# Side-Chain Changes in a Minibinder for a Replication-Relaxation Family Protein

The target is a replication-relaxation family protein from Terribacillus saccharophilus, and the sequence shown may be only one domain of it.

Target sequence: MNVQSERFRKRTEEILLRLARFEYATRPMMQDALNLGGERNANRILGRLESDNLIRSFRREKKVYTLTKKGAGMIGIDDLKHSREPYVHHILLRGQAWLDLGRPASWQVEQPIKFARYRIVPDAMYTDNIRHHFVEIDRTQRMTVNREKLKAYALLQHLHRQGSKEPPAVHYVTISETRAKKLRKMAEEEKALILISVAD

Starting binder, 76 residues: MSVKERLLKALLKVEEKFGVKSTLIEDEELYEEIIDGLVEAIEEGNIISIAISLDLILDPPPETKKKIIEDVIREV

Computed backbone of the complex, before any changes:
């Protein structure tokens, strides 16, 4: 096996592993997450993997890539599961949040959290050396769902103890400035501290 | 003995063993809610929820937190 074949195999595995974690991703997300060169080179690389039936694509305003069963098998995944269509945009925004937040290694998605009277499922969470981080993707969910989560996050933030950790950070990614304004007002009412971004 | 009674005893043991306070929450109603949620998290094996609830009531030093979590789970 020559050096070029080994580099291709290694890069292929990196792409498949990253796509397994994203579940769905666009070419720019894959370029940002990995070293795929420019747009033309990234399209060539992804196109070859699709031609080999290791990944597949479809359109949701833009081209979206995901693993096939064959691609998953190459990296040891025997039970490939995909979220259904209503969740593709949600998952794309969640993947972009991981990139925007600096690619934290401890990233966990859809982990149920129960404490006191609250039962919530953050879209993602991670921990750095300073604090816990919670990530919420707000697309179309009812504001009552957002308020319940904000009450829970406010409790965690306000019960912080000296000599322990910094209060948790709460990141909201929403789809419009209108929703962002509603979220800011609601967070103020519930005394939760949030960081909001509006996705393009 | 109920899971809640075992938990409360485990917290007292942890307080003594590690020199931490088991009642940092002065609001009795809130404390009870945290304890009830912790019981549920233990029954479901939800380690992250257990860790969060113990942070709220014990505020353990980072170097001993894992041992405290393990001791509580074992005793309950």
């Amino acid at each position: 096996m020559n050096v070029q074949s080994e580099r291709f195999r290694k890069r292929t595995e990196e792409i498949l592993l990253r796509l397994a974690r994203f579940e769905y991703a666009t070419r720019p997300m894959m370029q940002d997450a990995l070293n795929l060169g420019g747009e033309r080179n990234a399209n060539r690389i992804l196109g070859r993997l699709e031609s080999d039936n290791l990944i597949r694509s479809f359109r949701r305003e833009k081209k979206v890539y995901t693993l096939t069963k064959k691609g998953a098998g190459m990296i040891g995944i025997d039970d490939l599961k995909h979220s259904r269509e209503p969740y593709v945009h949600h998952i794309l925004l969640r993947g972009q949040a991981w990139l925007d937040l600096g690619r934290p290694a401890s990233w966990q998605v859809e982990q149920p959290i129960k404490f006191a009277r609250y039962r919530i499922v953050p879209d993602a969470m991670y921990t750095d050396n300073i604090r816990h981080h919670f990530v919420e993707i707000d697309r179309t969910q009812r504001m009552t769902v957002n308020r319940e989560k904000l009450k829970a996050y406010a409790l965690l933030q306000h019960l912080h103890r000296q000599g322990s950790k910094e209060p948790p950070a709460v990141h909201y990614v929403t789809i419009s400035e209108t929703r962002a304004k509603k979220l800011r007002k609601m967070a103020e009412e519930e005394k939760a501290l949030i960081l909001i971004s509006v996705a393009d | 003995m109920s899971v809640k009674e075992r938990l409360l005893k485990a917290l007292l043991k942890v307080e003594e063993k590690f020199g931490v306070k088991s009642t940092l929450i002065e609001d009795e109603e809130l404390y009870e809610e945290i304890i009830d949620g912790l019981v549920e998290a233990i029954e479901e094996g939800n380690i992250i929820s257990i860790a969060i609830s113990l942070d709220l009531i014990l505020d353990p030093p980072p170097e001993t937190k894992k041992k405290i979590i393990e001791d509580v789970i074992r005793e309950v």

Every structure and every effect on binding described here is computed, not measured: each call rests on how a structure prediction model scored the interface, and whether any of these designs really binds is unknown.

## 1. E33L

The starting design serves as the first template, and the variant carries a single change, E33L. It is predicted to be a far looser binder than the template. Glu33 sits in helix 2 of the binder, where it lies against Ala116 and Arg117 of the target. With leucine there, the model no longer settles on a binding pose, so no new contacts can be read. The likely reason is charge: glutamate suits a neighbouring arginine, and leucine has nothing to offer it. Because the change is made alone, the predicted loss belongs to it. The template stays as it was.

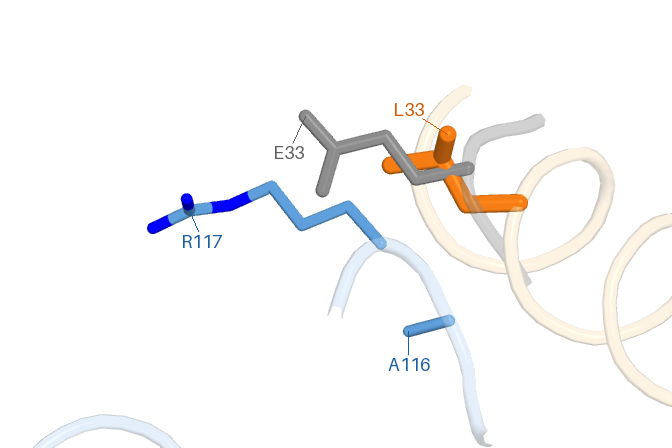
Close-up of E33L beside target residues Ala116 and Arg117, with the old side chain in gray, the new one in orange and the target in blue. Here and below, any dashes link polar atoms that lie close in one sampled model; only those that persist from model to model count as bonds in the text.

## 2. I25E, E33V and E40K

The variant with I25E, E33V and E40K is thought to leave this binder much less able to bind the target. In the template, Ile25, in a loop, rests on Leu159 of the target. Glu33 touches Ala116 and Arg117, and Glu40, also in helix 2, forms salt bridges with Lys114 and Arg119. None of the replacements can be placed in a reliable pose. E40K probably hurts, since it sets a positive charge against two others, but the three changes come together and their shares cannot be separated. The template is unchanged.

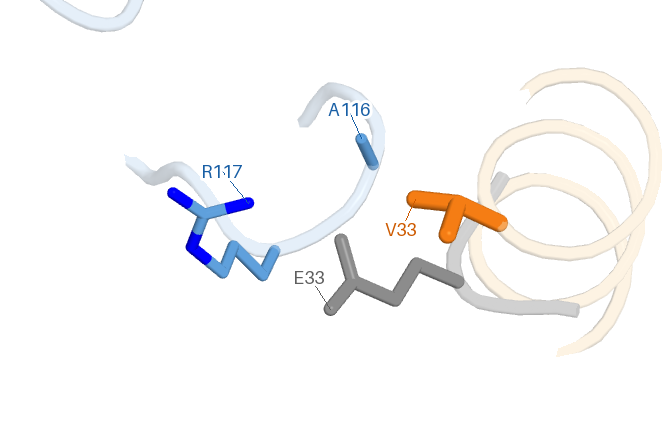
Close-up of E33V beside target residues Ala116 and Arg117.

## 3. L30K, E33S, E40Q and E44A

Swapping in L30K, E33S, E40Q and E44A together is predicted to leave the binder a far weaker binder of the target. All four positions are in helix 2. Leu30 covers Leu155 and Leu159 of the target, Glu33 meets Ala116 and Arg117, Glu40 pairs with Lys114 and Arg119, and Glu44 pairs with Lys114. The variant yields no dependable pose. A plausible reason is that three negative charges disappear opposite a basic patch, although L30K also places a charge among leucines. The same template goes forward.

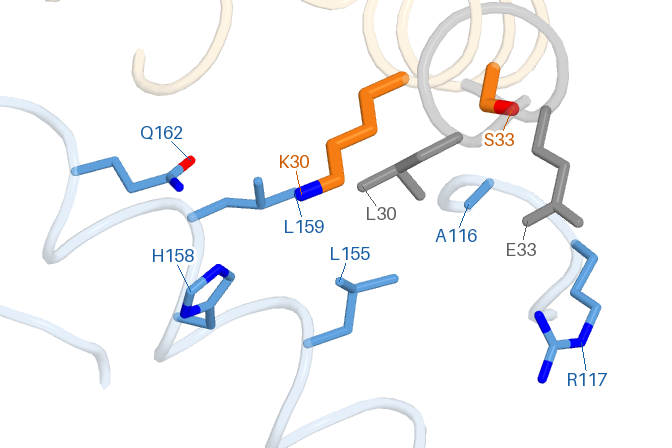
Close-up of E33S and L30K, with target residues Ala116, Arg117, Leu155, His158, Leu159 and Gln162.

## 4. L30F, N46Y, S49K and D55F

For binding to the target, the combination of L30F, N46Y, S49K and D55F is predicted to be strongly detrimental. In the template, the side chain of Asn46, in a loop, hydrogen-bonds to the backbone of Pro112. That of Ser49, in helix 3, does the same with the backbone of Lys114. Asp55, further along helix 3, forms a salt bridge with Lys165, while Leu30 covers Leu155 and Leu159. The model finds no trustworthy pose for the variant. S49K probably contributes by bringing a positive charge up to Lys114, but the group cannot be untangled. The template is kept.

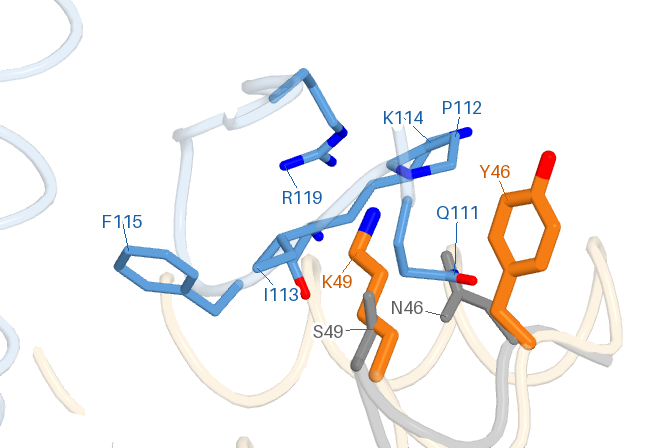
Close-up of S49K and N46Y, laid onto the template's pose, with target residues Gln111, Pro112, Ile113, Lys114, Phe115 and Arg119.

## 5. S49E

This variant has one change, S49E, and is predicted to be a far looser binder than the template. Ser49 touches Lys114 and hydrogen-bonds to its backbone. Glu49 keeps that hydrogen bond and adds contact with Ile113, so the site itself looks no poorer. The binder as a whole shifts, however. Leu30 trades Leu155 for Ala116, Ile34 leaves Ala116, Glu44 loses its close contact with Lys114, and Ile48 gains Gln108 and Tyr126. Glutamate is much larger than serine, and the extra bulk may be what pushes the binder out of place. The template does not change.

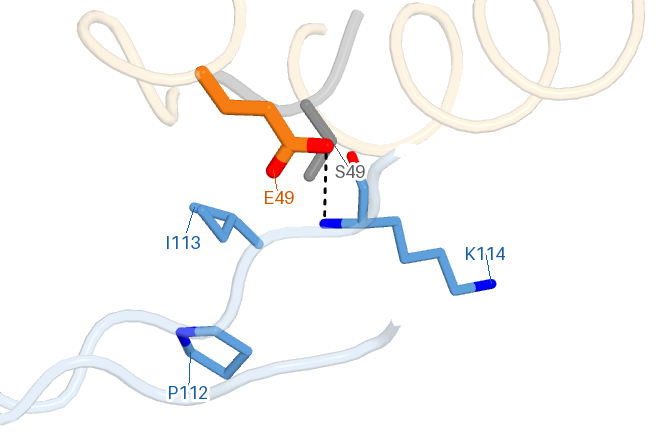
Close-up of S49E with target residues Pro112, Ile113 and Lys114.

## 6. E33M, D55M, L56W and D59Q

The variant with E33M, D55M, L56W and D59Q is thought to leave this binder much less able to bind the target. Glu33 faces Ala116 and Arg117, and Asp55 pairs with Lys165. Leu56, next to it in helix 3, fits against Leu156 and Leu159, while Asp59, in the loop that follows, hydrogen-bonds to Ser164. No firm pose emerges for the replacements. Two acids give way to methionine beside basic target residues, which probably costs attraction, though the larger tryptophan may matter too. The template remains in place.

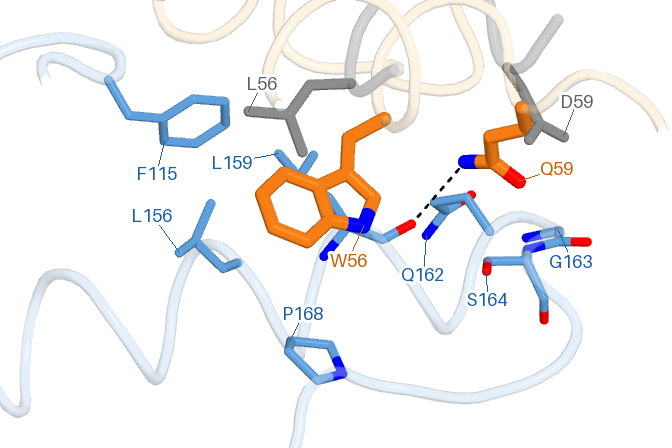
Close-up of L56W and D59Q with target residues Phe115, Leu156, Leu159, Gln162, Gly163, Ser164 and Pro168.

## 7. L24I, E44P, N46I and I48L

Swapping in L24I, E44P, N46I and I48L is predicted to leave the binder a far weaker binder of the target. This time the new contacts can be read. Ile24, in a loop, lightly meets Gln162 and Gly163, where Leu24 had no lasting contact. Leu48, in helix 3, keeps Met125 and exchanges Gln111 for Ile113. Pro44 loses the salt bridge with Lys114 and touches nothing, and Ile46 rests on Lys114 without the hydrogen bond to Pro112. Proline also tends to disrupt a helix, so E44P is a likely contributor, though not an isolated one. The template carries on unaltered.

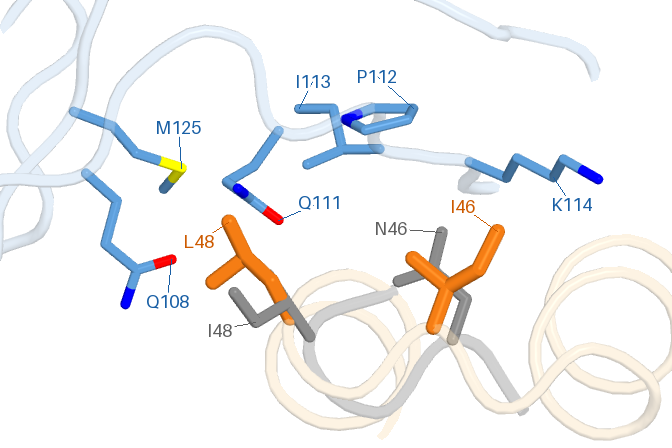
Close-up of I48L and N46I with target residues Gln108, Gln111, Pro112, Ile113, Lys114 and Met125.

## 8. T23V, A41S and D59N

For binding to the target, T23V, A41S and D59N together are predicted to be beneficial. Thr23, in a loop, and Ala41, in helix 2, have no lasting contact in the template. Val23 now rests on Gly163, and Ser41 grazes Lys114. Asn59 gives up the hydrogen bond to Ser164 and gains two others, to the backbone of Gly163 and to Lys165. Elsewhere, Asp55 gains a hydrogen bond to His132, and Glu44 loses its close contact with Lys114. The added hydrogen bonds may explain the gain, but no single change can claim it. All three are carried forward in the new template.

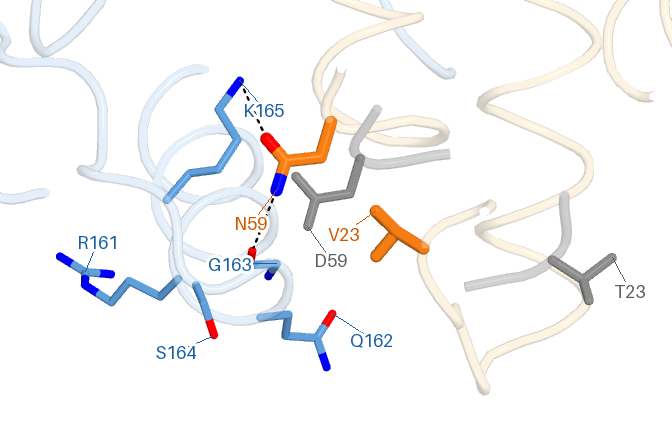
Close-up of D59N and T23V with target residues Arg161, Gln162, Gly163, Ser164 and Lys165.

## 9. I34V

The I34V variant is predicted to be a tighter binder than the template. Ile34, in helix 2, lies against Ala116 of the target. Val34 makes only light contact with Ala116 and Leu159, so the gain does not come from a fuller contact at this site. Instead, Asp55 now lies along Lys165, and Leu56 reaches His160. The slightly smaller valine may let the binder settle better elsewhere. I34V is made alone, so the predicted improvement is its own, and it joins the template.

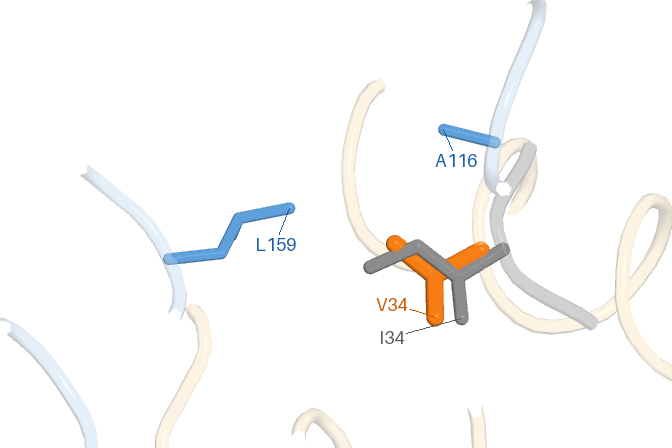
Close-up of I34V with target residues Ala116 and Leu159.

## 10. I25V, G37D, E44D and I48Q

The variant with I25V, G37D, E44D and I48Q is thought to leave this binder much less able to bind the target. In the template, Ile25 rests on Leu159, and Gly37, in helix 2, lightly meets Lys114 and Ala116. Glu44 now pairs with Arg119, and Ile48 covers Gln111 and Met125. The model cannot place the variant with any certainty. E44D keeps the charge but shortens the side chain, which may weaken its reach to the arginine; the other three changes could matter as much. The template holds.

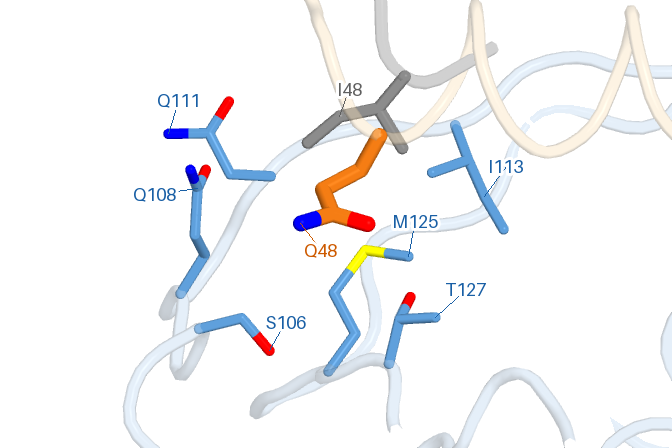
Close-up of I48Q with target residues Ser106, Gln108, Gln111, Ile113, Met125 and Thr127.

## 11. G37S

Swapping in G37S alone is predicted to leave the binder a weaker binder of the target, by a plain margin rather than a large one. Locally, Ser37 seems an improvement on Gly37: it touches Phe115 and Ala116, and its side chain hydrogen-bonds to the backbone of Ala116. The cost appears elsewhere, as Val23 leaves Gly163 and Glu44 loses its salt bridge with Arg119. Losing that charge pairing may outweigh the new hydrogen bond. G37S is not carried forward.

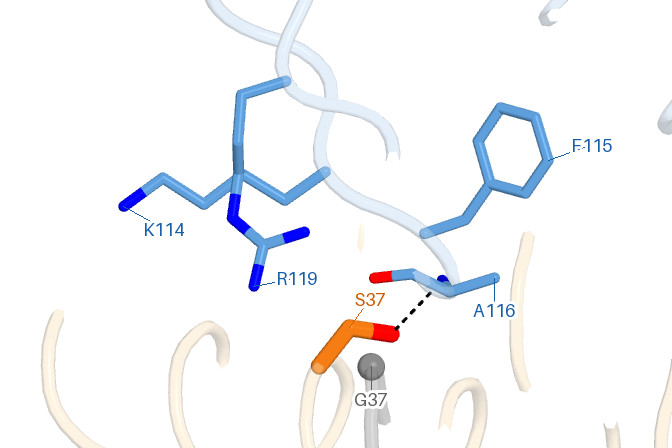
Close-up of G37S with target residues Lys114, Phe115, Ala116 and Arg119.

## 12. I25A, S41E, S49V and L56W

For binding to the target, I25A, S41E, S49V and L56W together are predicted to be strongly detrimental. Ile25 rests on Leu159, Ser41 grazes Lys114, and Ser49 hydrogen-bonds to the backbone of Lys114. Leu56 fits against Leu156, Leu159 and His160. The variant has no pose worth reading. Valine's side chain cannot make the hydrogen bond that Ser49 makes, which is one probable loss among four changes. The template is retained.

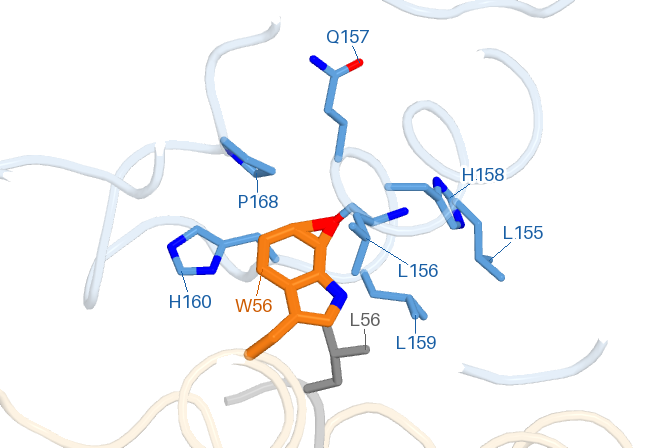
Close-up of L56W with target residues Leu155, Leu156, Gln157, His158, Leu159, His160 and Pro168.

## 13. L30F, E40Q and I52V

The variant with L30F, E40Q and I52V is predicted to be a far looser binder than the template. Leu30 covers Leu155 and Leu159, Glu40 pairs with Lys114 and Arg119, and Ile52, in helix 3, rests on Ile113. The prediction gives no settled pose. Glutamine is close to glutamate in size but has no charge, so E40Q probably gives up both salt bridges. L30F and I52V also alter nonpolar contacts, and the blame stays shared. Nothing is carried forward.

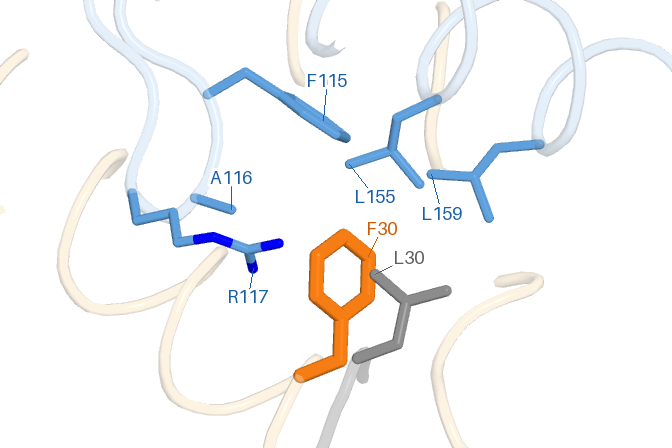
Close-up of L30F with target residues Phe115, Ala116, Arg117, Leu155 and Leu159.

## 14. E33Q, E40R, E44N and L56H

The variant with E33Q, E40R, E44N and L56H is thought to leave this binder much less able to bind the target. In the template, Glu33 forms a salt bridge with Arg117, Glu40 pairs with Lys114 and Arg119, and Glu44 pairs with Arg119. Leu56 covers Leu156, Leu159 and His160. No pose can be relied on afterwards. Three acids are lost opposite lysine and arginine, one of them to an arginine, so lost or reversed charge is the likely cause, with L56H a possible partner. The template stands.

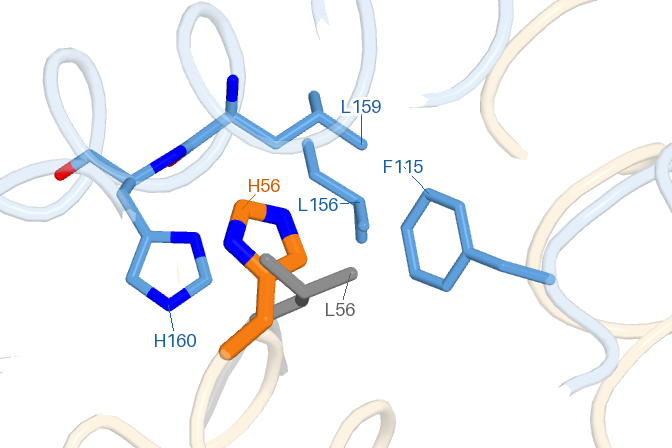
Close-up of L56H with target residues Phe115, Leu156, Leu159 and His160.

## 15. G37S, I48N, A51E and K67E

Swapping in G37S, I48N, A51E and K67E is predicted to leave the binder a stronger binder of the target. Ser37 makes the same contacts with Phe115 and Ala116 as it does alone, and Val23 and Glu44 again lose theirs with Gly163 and Arg119. Asn48 hydrogen-bonds to Gln108 and keeps Met125, and Glu51, in helix 3, grazes His132. Residue 67, in helix 4, touches nothing before or after. Val34 now reaches Phe115 and Ala116 and Leu56 reaches Phe115, while Asp55 drops His132. The hydrogen bond from Asn48, which isoleucine's side chain cannot make, may help offset the predicted cost of G37S alone, but the companions are not tested separately. All four changes enter the template.

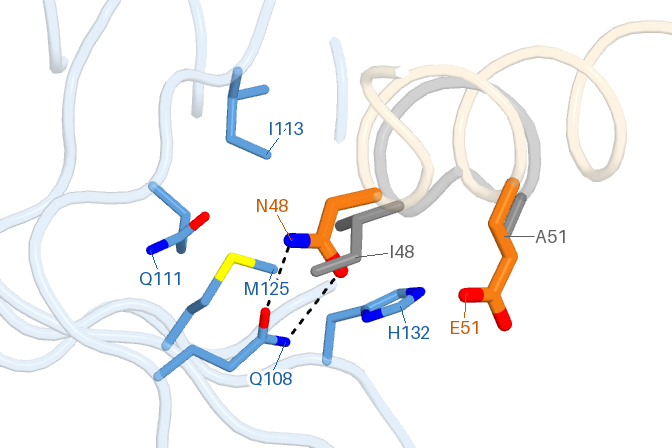
Close-up of I48N and A51E with target residues Gln108, Gln111, Ile113, Met125 and His132.

## 16. I25L, E33L and E40T

For binding to the target, I25L, E33L and E40T together are predicted to be strongly detrimental. Leu25 moves from Leu159 to Gln162. Leu33 keeps Ala116 but loses Arg117 and its salt bridge, and Thr40 only brushes Lys114, with both of Glu40's salt bridges gone. Val34 leaves Phe115 and Ala116, and Leu56 exchanges Phe115 for Leu156, while Asp55 regains His132. The missing charge pairs are the likeliest reason. The template is not replaced.

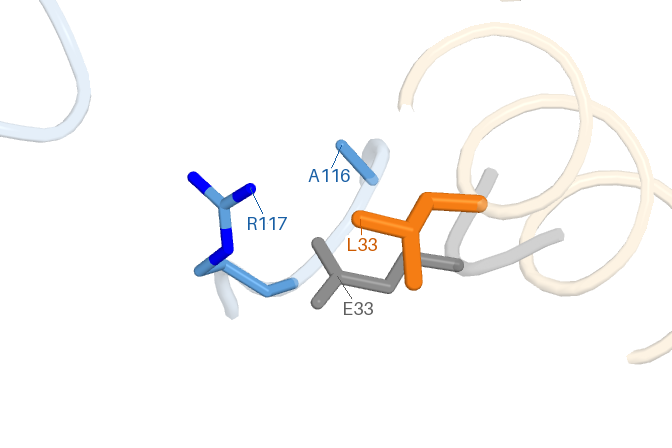
Close-up of E33L with target residues Ala116 and Arg117.

## The final design

The best design overall is the variant from section 15, which carries T23V, I34V, G37S, A41S, I48N, A51E, D59N and K67E. It is predicted to bind far better than the starting design.

Final binder sequence: MSVKERLLKALLKVEEKFGVKSVLIEDEELYEEVIDSLVESIEEGNINSIEISLDLILNPPPETKKEIIEDVIREV

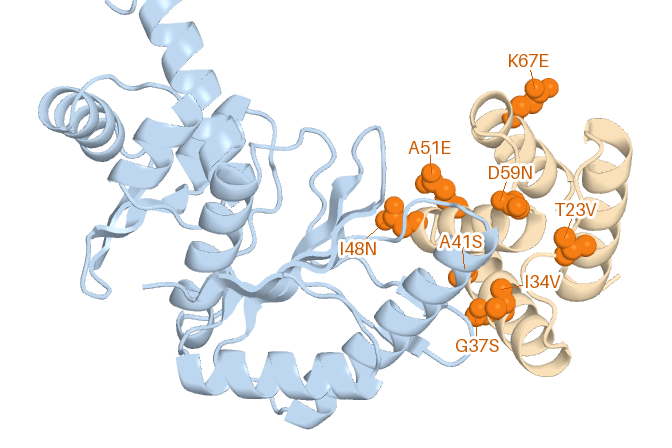
The whole final complex, with the target in pale blue, the binder in pale orange and the side chains that differ from the start as orange spheres.

## What this target wants from a binder

The predictions favor an acidic face on helix 2, set against the target's Lys114, Arg117 and Arg119. Glu33 has the clearest support: leucine alone is predicted to be very costly there, and every other replacement falls in a group that fares badly. Glu40 and Glu44 also appear best left as glutamate, though they are only ever changed in company.

Beside this face, Leu30, Ile25 and Leu56 supply nonpolar contact around Leu155, Leu159 and His160. Every group that alters them does far worse, so keeping them is the cautious choice, not a proven need. Position 34 favors the slightly smaller valine.

On helix 3, position 49 favors a small serine that hydrogen-bonds to the backbone of Lys114; glutamate alone is predicted to be very costly. Asn46 and Asp55 are likewise worth keeping, on grouped evidence. Asparagine is favored at 48 and 59 only within successful groups, and glutamine fails at both in other company, so an amide is no guarantee. Serine at 37 is predicted to help only alongside its companions.

What to avoid, then, is removing acids opposite the basic patch, adding bulk at position 49, and judging a change by its local contacts alone.